# Varying a nanobody against the beta sliding clamp

The target is the bacterial beta sliding clamp, which holds DNA polymerase on DNA during replication.

Target sequence: MKIQGDYFEMVFPRPDYEFPDYRRILPTSFKTILEVNREELLETVNRSLGADKVRLTREDGVLSITGKIGEGNFTHKVNVAGEGEMKATYNPKFLRDALIAMDSELVTIGFVETNSPLQMTPEDGEGEKYLVMPIRDI

Starting nanobody: QVQLVESGGGLVQAGDSLRLSCAASGRTDSIILMGWFRQAPGKERERVASIGIKSGTTDYADSVKGRFTISRDNAKRTLYLQMNTLKPEDTAVYYCAAIVVTLTRYWGQGTQVTVSS

Each chain is numbered sequentially, without an antibody numbering scheme. All structures and binding effects here come from computation, and none has been measured.

The nanobody starts out lying across several target strands and their adjoining loops. CDR1 and CDR2 gather around the target's Ala81, Gly82 and Glu83, while framework Phe37 rests on target Leu106. CDR3 covers target Phe30 and Ile33 and forms a salt bridge with Glu35. Each variant is compared with the working design, meaning the best one so far.

## Leu103 to Ala

CDR3's Leu103 packs against the target's Phe30, Ile33, Gly110 and Gln119. What happens when it becomes alanine?

The substitution is predicted to be beneficial, and the variant becomes the working design. Ala103 keeps only the Phe30 contact. Leucine's branched side chain may fit awkwardly here, costing more than its extra contacts repay.

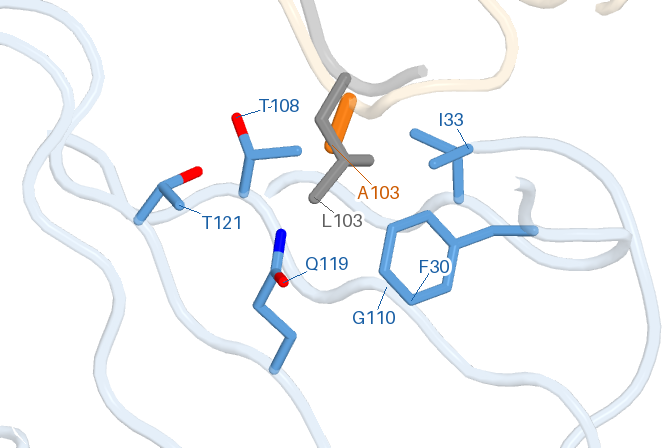
Leu103 to Ala near target Phe30, Ile33 and Gln119, with the old side chain gray, the new one orange and target residues blue. In every panel, a dashed line is a polar contact in that particular model; the text follows the consensus of the predictions, so the two can differ.

## Ser50 to Ile

Ser50 in CDR2 only grazes target Ala81. How does isoleucine fare there?

It is expected to hurt, so serine stays. Ile50 packs on target Glu35 and Ala81, and the binder's Ile99 also meets Glu35. Crowding a charged group with hydrocarbon may deprive it of water.

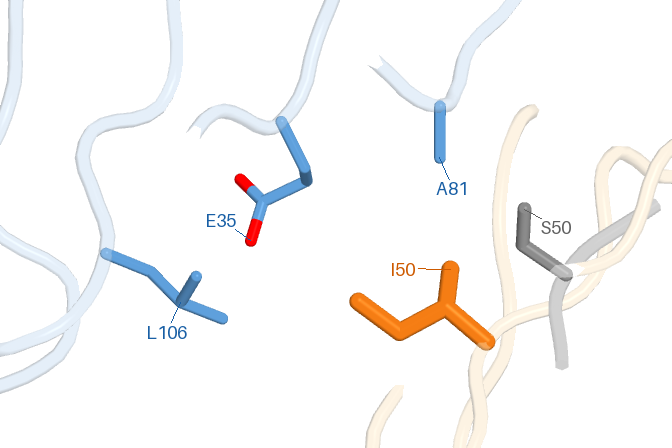
Ser50 to Ile beside target Glu35, Ala81 and Leu106.

## Thr102 to Met

CDR3's Thr102 brushes target Thr28, Phe30 and Gln119. What does methionine do in its place?

The effect is predicted to be strongly deleterious, and threonine remains. No reliable binding arrangement emerges, perhaps because the long side chain lacks room beside the target loop.

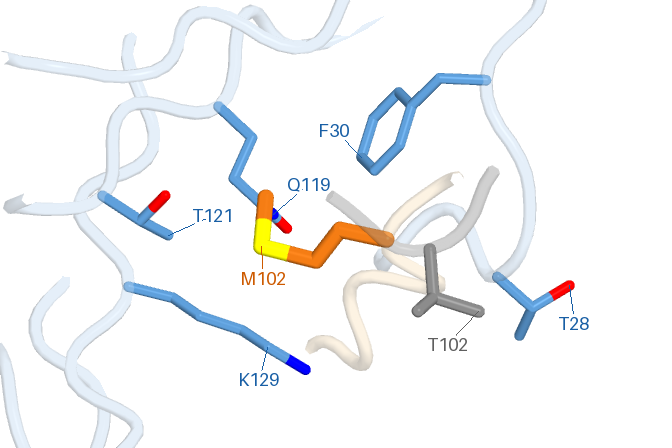
Thr102 to Met, overlaid on the earlier pose, near target Thr28, Phe30 and Gln119.

## Ile53 to Leu

Ile53 in CDR2 hydrogen-bonds to target Glu83 through its backbone. Does a switch to leucine matter?

The swap is predicted to be neutral and is not adopted. Leu53 makes the same bond, which needs no side-chain atoms.

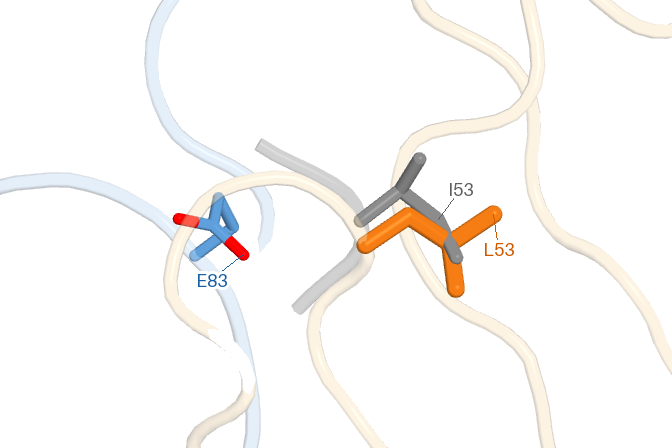
Ile53 to Leu beside target Glu83.

## Ala103 to Phe

The binder's Ala103 rests on target Phe30. What if it becomes phenylalanine?

This is expected to hurt badly, so alanine stays. The variant cannot be placed on the target with confidence. A broad, rigid ring probably cannot fit this space.

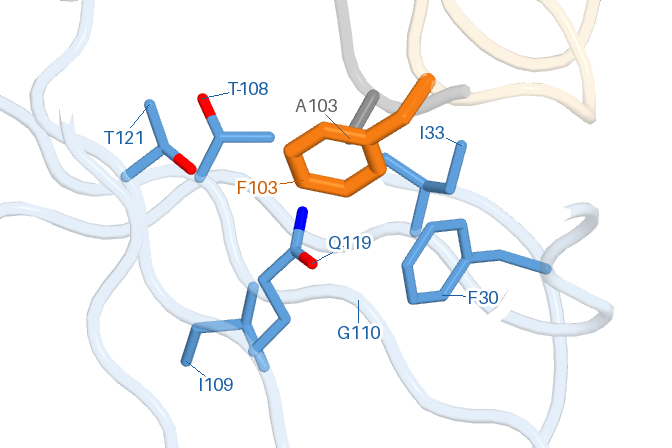
Ala103 to Phe among target Phe30, Ile33, Thr108 and Gln119.

## Ile99 to Thr

CDR3's Ile99 packs against target Ile33. How does threonine compare?

Threonine is predicted to be deleterious and is dropped. It still touches Ile33, and the binder's Leu33 now reaches target Glu35. A smaller, partly polar side chain is likely a poorer partner for the hydrophobic Ile33.

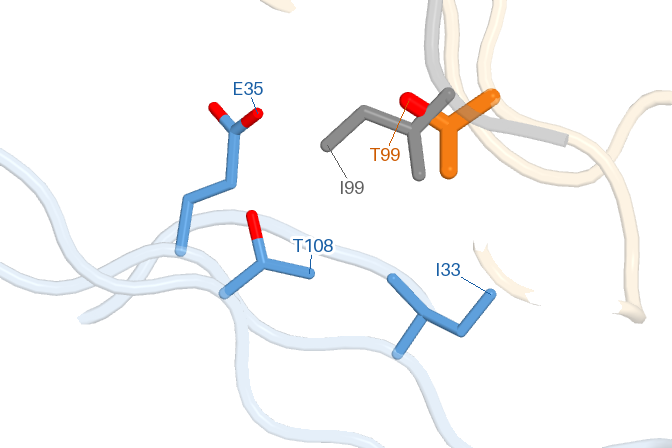
Ile99 to Thr near target Ile33, Glu35 and Thr108.

## Val101 to Glu and Arg105 to Glu

In CDR3, Val101 shares a backbone-to-backbone hydrogen bond with target Phe30, and Arg105 forms a salt bridge with Glu35. What if both become glutamate?

Together they are predicted to be severely deleterious, and neither is kept. No dependable pose results. Glu105 would face the like-charged Glu35, a plausible cause, although this variant cannot separate the two substitutions.

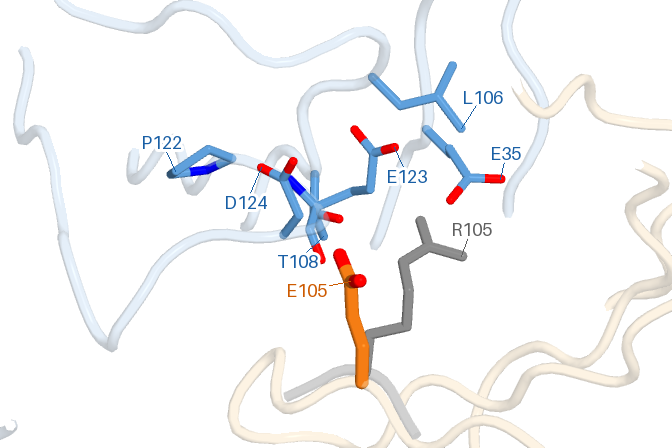
Arg105 to Glu, overlaid on the earlier pose, near target Glu35, Glu123 and Asp124.

## Arg105 to Ile

What happens if the binder's Arg105, the partner of target Glu35, alone becomes isoleucine?

That is expected to hurt greatly, and arginine stays. The placement is again uncertain. Isoleucine brings no repelling charge, so losing arginine's pairing with this acidic patch seems damaging in itself.

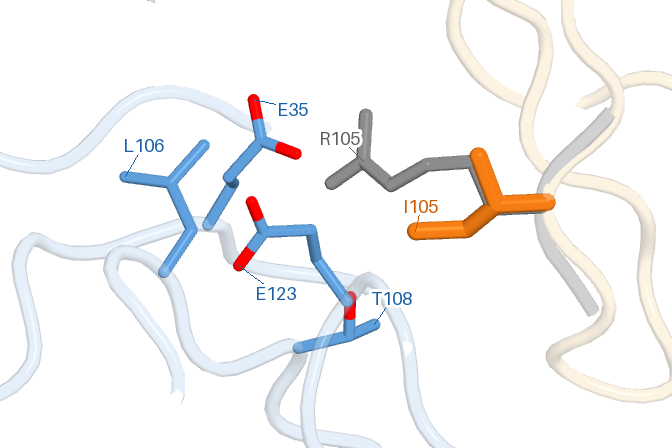
Arg105 to Ile, overlaid on the earlier pose, near target Glu35, Thr108 and Glu123.

## Ile32 to Leu and Thr102 to Ser

CDR1's Ile32 packs on target Ile33 and Glu83, while CDR3's Thr102 skims Thr28, Phe30 and Gln119. What comes of putting leucine and serine in their respective places?

The pair is expected to help, and both enter the working design. Leu32 keeps the same partners, and Ser102 lightly touches only Thr28 and Phe30. The contacts offer little explanation, and neither substitution can be credited alone.

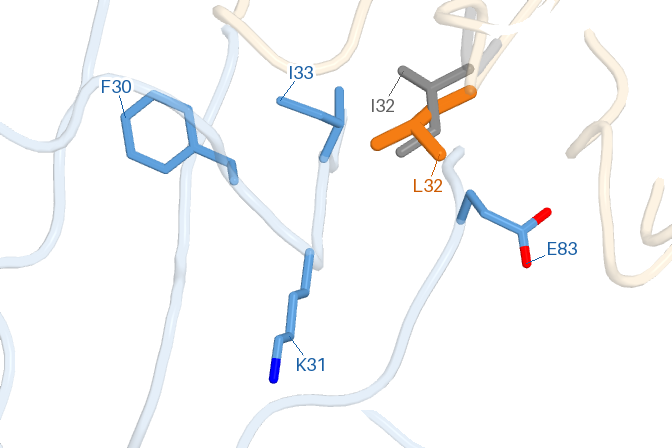
Ile32 to Leu near target Phe30, Lys31, Ile33 and Glu83.

## Ser55 to Gly

CDR2's Ser55 hydrogen-bonds to target Glu83 with both its backbone and its side chain. What is the effect of glycine?

It is predicted to be deleterious, so serine is retained. Only the backbone bond survives. The hydroxyl probably helps hold the glutamate, and glycine may also loosen the loop.

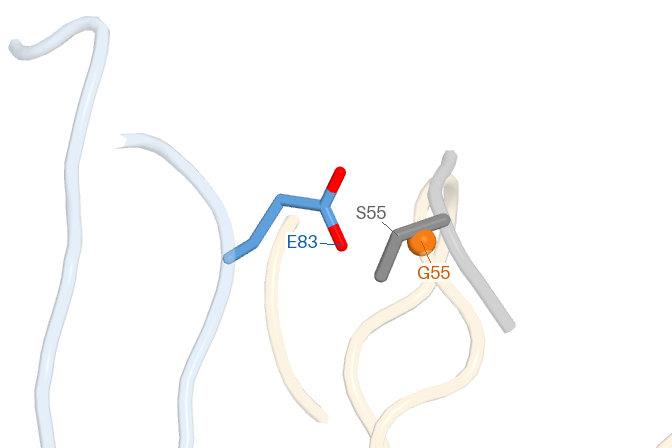
Ser55 to Gly beside target Glu83.

## Thr57 to Ser

Thr57 in CDR2 has no lasting contact with the target. Does serine change anything?

The result is predicted to be neutral, and threonine stays. Ser57 just grazes target Arg58, apparently too lightly to matter.

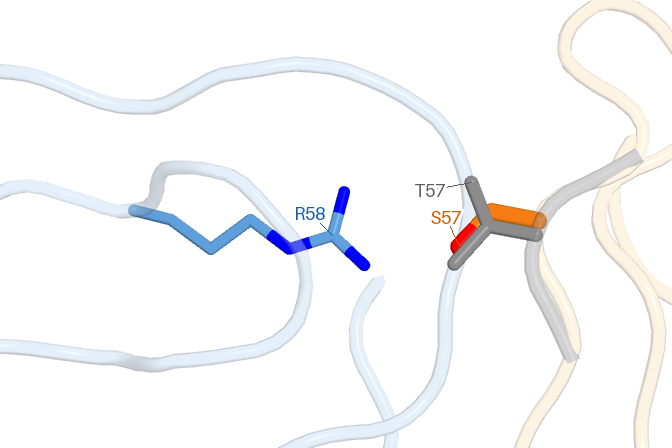
Thr57 to Ser near target Arg58.

## Ile53 to Leu, revisited

The binder's Ile53 still bonds to target Glu83 through its backbone. How does leucine fare now that Leu32 and Ser102 are present?

Once more it is predicted to be neutral and is left out. The bond persists, seemingly indifferent to which isomer sits here.

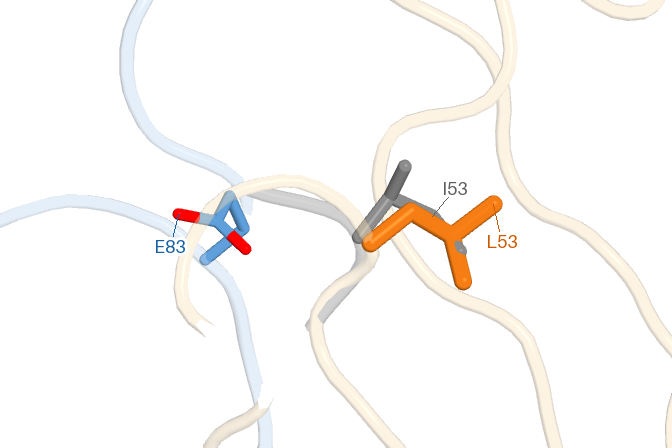
Ile53 to Leu with target Glu83.

## Asp59 to Thr

CDR2's Asp59 packs against target Ala81. What does threonine do there?

The substitution is expected to help and joins the working design. Thr59 still packs on Ala81, and framework Arg47 gains a salt bridge with target Glu35. Threonine's methyl group likely suits alanine better, and removing a negative charge may free Arg47 to pair with the target.

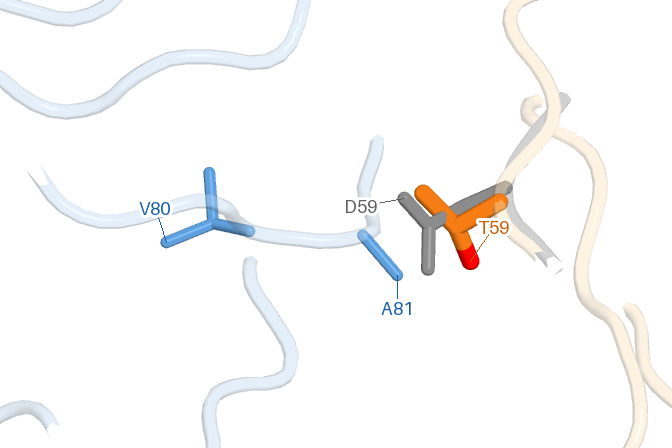
Asp59 to Thr beside target Val80 and Ala81.

## Ala103 to Met

The binder's Ala103 touches just target Phe30. What if methionine takes over?

Methionine is predicted to be neutral, so alanine remains. Met103 reaches Phe30, Ile33, Thr108, Ile109, Gly110, Gln119 and Thr121 on the target, while the binder's Leu32 and Leu33 pick up target Lys31 and Ala81, respectively. The flexible chain may adapt where leucine and phenylalanine struggle, yet its added contacts bring no net gain.

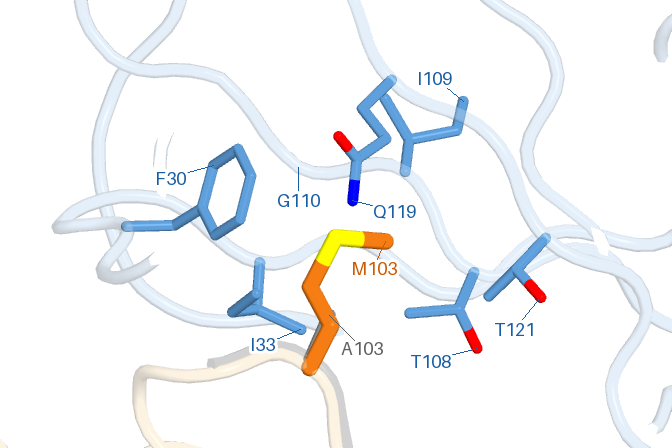
Ala103 to Met among target Phe30, Ile33, Thr108, Gly110 and Gln119.

## Ser102 to Ile

CDR3's Ser102 lightly touches target Thr28 and Phe30. How does isoleucine compare?

It is expected to hurt and is set aside. Ile102 adds only a glancing contact with target Gln119. Taken with methionine's result, this suggests that the position prefers a small, polar side chain.

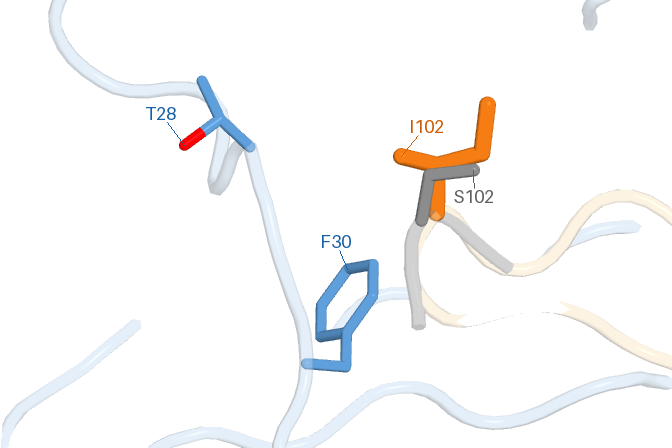
Ser102 to Ile near target Thr28 and Phe30.

## Leu32 to Lys and Thr59 to Asp

The binder's Leu32 packs on target Ile33 and Glu83, and its Thr59 on Ala81. What follows when they become lysine and aspartate?

The combination is predicted to be deleterious, and neither is kept. Lys32 retains Ile33, loses Glu83 and hydrogen-bonds to the backbone of target Lys31. Asp59 only brushes Ala81, and the binder's Arg47 loses its salt bridge and hydrogen bond to Glu35. Undoing the earlier gain at position 59 probably contributes, while lysine's own effect is unresolved.

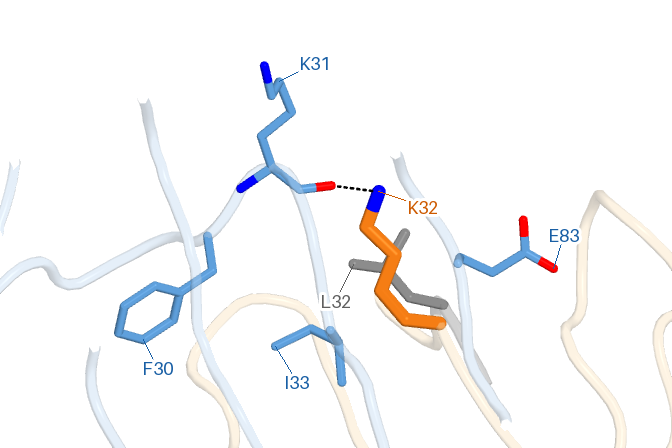
Leu32 to Lys near target Lys31, Ile33 and Glu83.

## Arg105 to Leu

The binder's Arg105 now pairs with target Glu35, hydrogen-bonds to Thr108 and the backbone of Glu123, and packs on Glu123. What does leucine do here?

Leucine is expected to hurt severely, so arginine stays. The model finds no convincing placement, probably because a hydrocarbon side chain can replace none of those polar bonds.

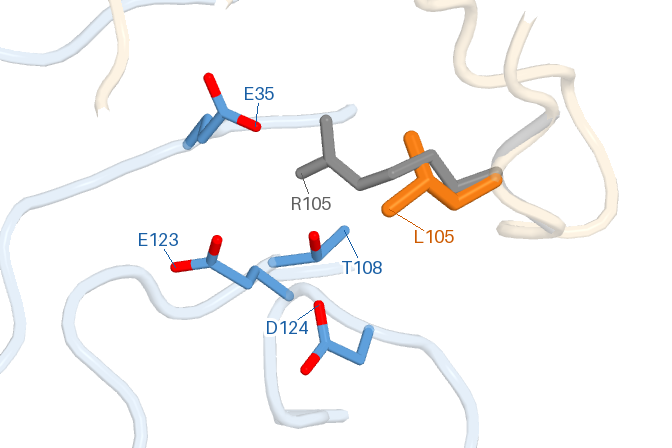
Arg105 to Leu, overlaid on the earlier pose, near target Glu35, Thr108 and Glu123.

## Leu32 to Arg and Gly52 to Ile

CDR1's Leu32 packs on target Ile33 and Glu83, and CDR2's Gly52 barely meets Gly82 and Glu83. What if they become arginine and isoleucine?

The pair is predicted to be strongly deleterious and is discarded. Arg32 keeps only Ile33, Ile52 presses on Gly82 and Glu83, and the nanobody shifts. Its Ile53 and Lys54 lose their backbone bonds to Glu83, and Arg47 loses its bond to the Glu35 backbone. Ile52 may wedge CDR2 away, though Arg32 could share responsibility.

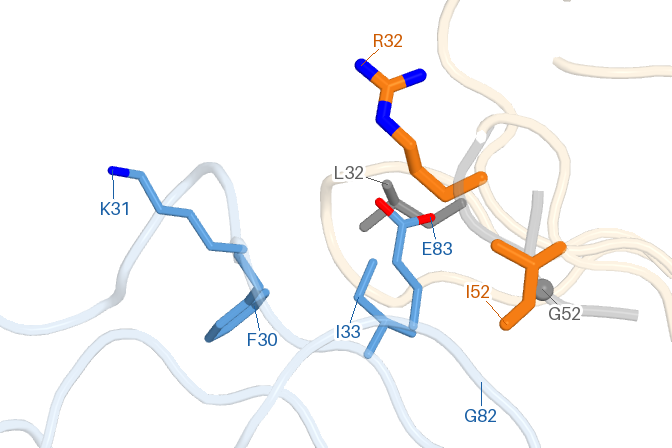
Leu32 to Arg and Gly52 to Ile near target Ile33, Gly82 and Glu83.

## The final design

The best design carries Ile32 to Leu, Asp59 to Thr, Thr102 to Ser and Leu103 to Ala. It is predicted to bind far better than the starting nanobody, with a confidently modelled interface.

Final sequence: QVQLVESGGGLVQAGDSLRLSCAASGRTDSILLMGWFRQAPGKERERVASIGIKSGTTTYADSVKGRFTISRDNAKRTLYLQMNTLKPEDTAVYYCAAIVVSATRYWGQGTQVTVSS

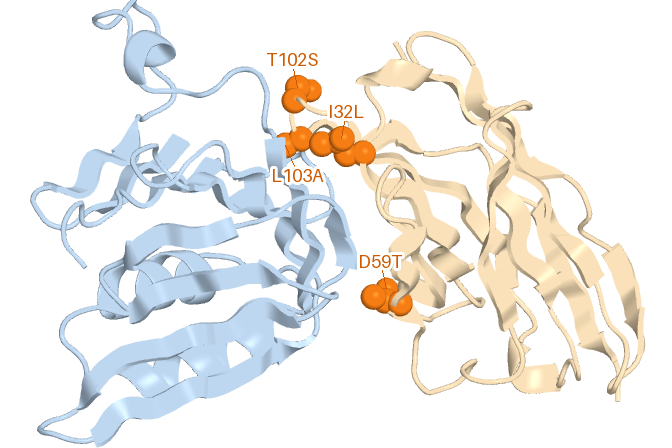
The final complex, with the target pale blue, the binder pale orange and side chains that differ from the start as orange spheres.

## What this target wants from a binder

The predictions favor positive charge facing target Glu35. The binder's Arg105 is the clearest requirement, since every variant lacking it loses a reliable pose. Arg47 joins it when position 59 holds threonine instead of aspartate.

Target Glu83 is best served by the backbone of binder residues 53 to 55 and the hydroxyl of Ser55. Keeping Gly52 beside them is prudent, though its replacement is only tried in a pair.

The modelled hydrophobic contacts come from the binder's Leu32 and Ile99 on target Ile33, Leu33 on Gly82, and Phe37 on Leu106. Near target Phe30, Val101 supplies a backbone bond, and the predictions favor a small polar residue at 102 and alanine at 103, with methionine tolerated there.

They argue against bulk at binder positions 50 and 102, leucine or phenylalanine at 103, and threonine at 99. On this surface, extra contacts alone do not improve predicted binding.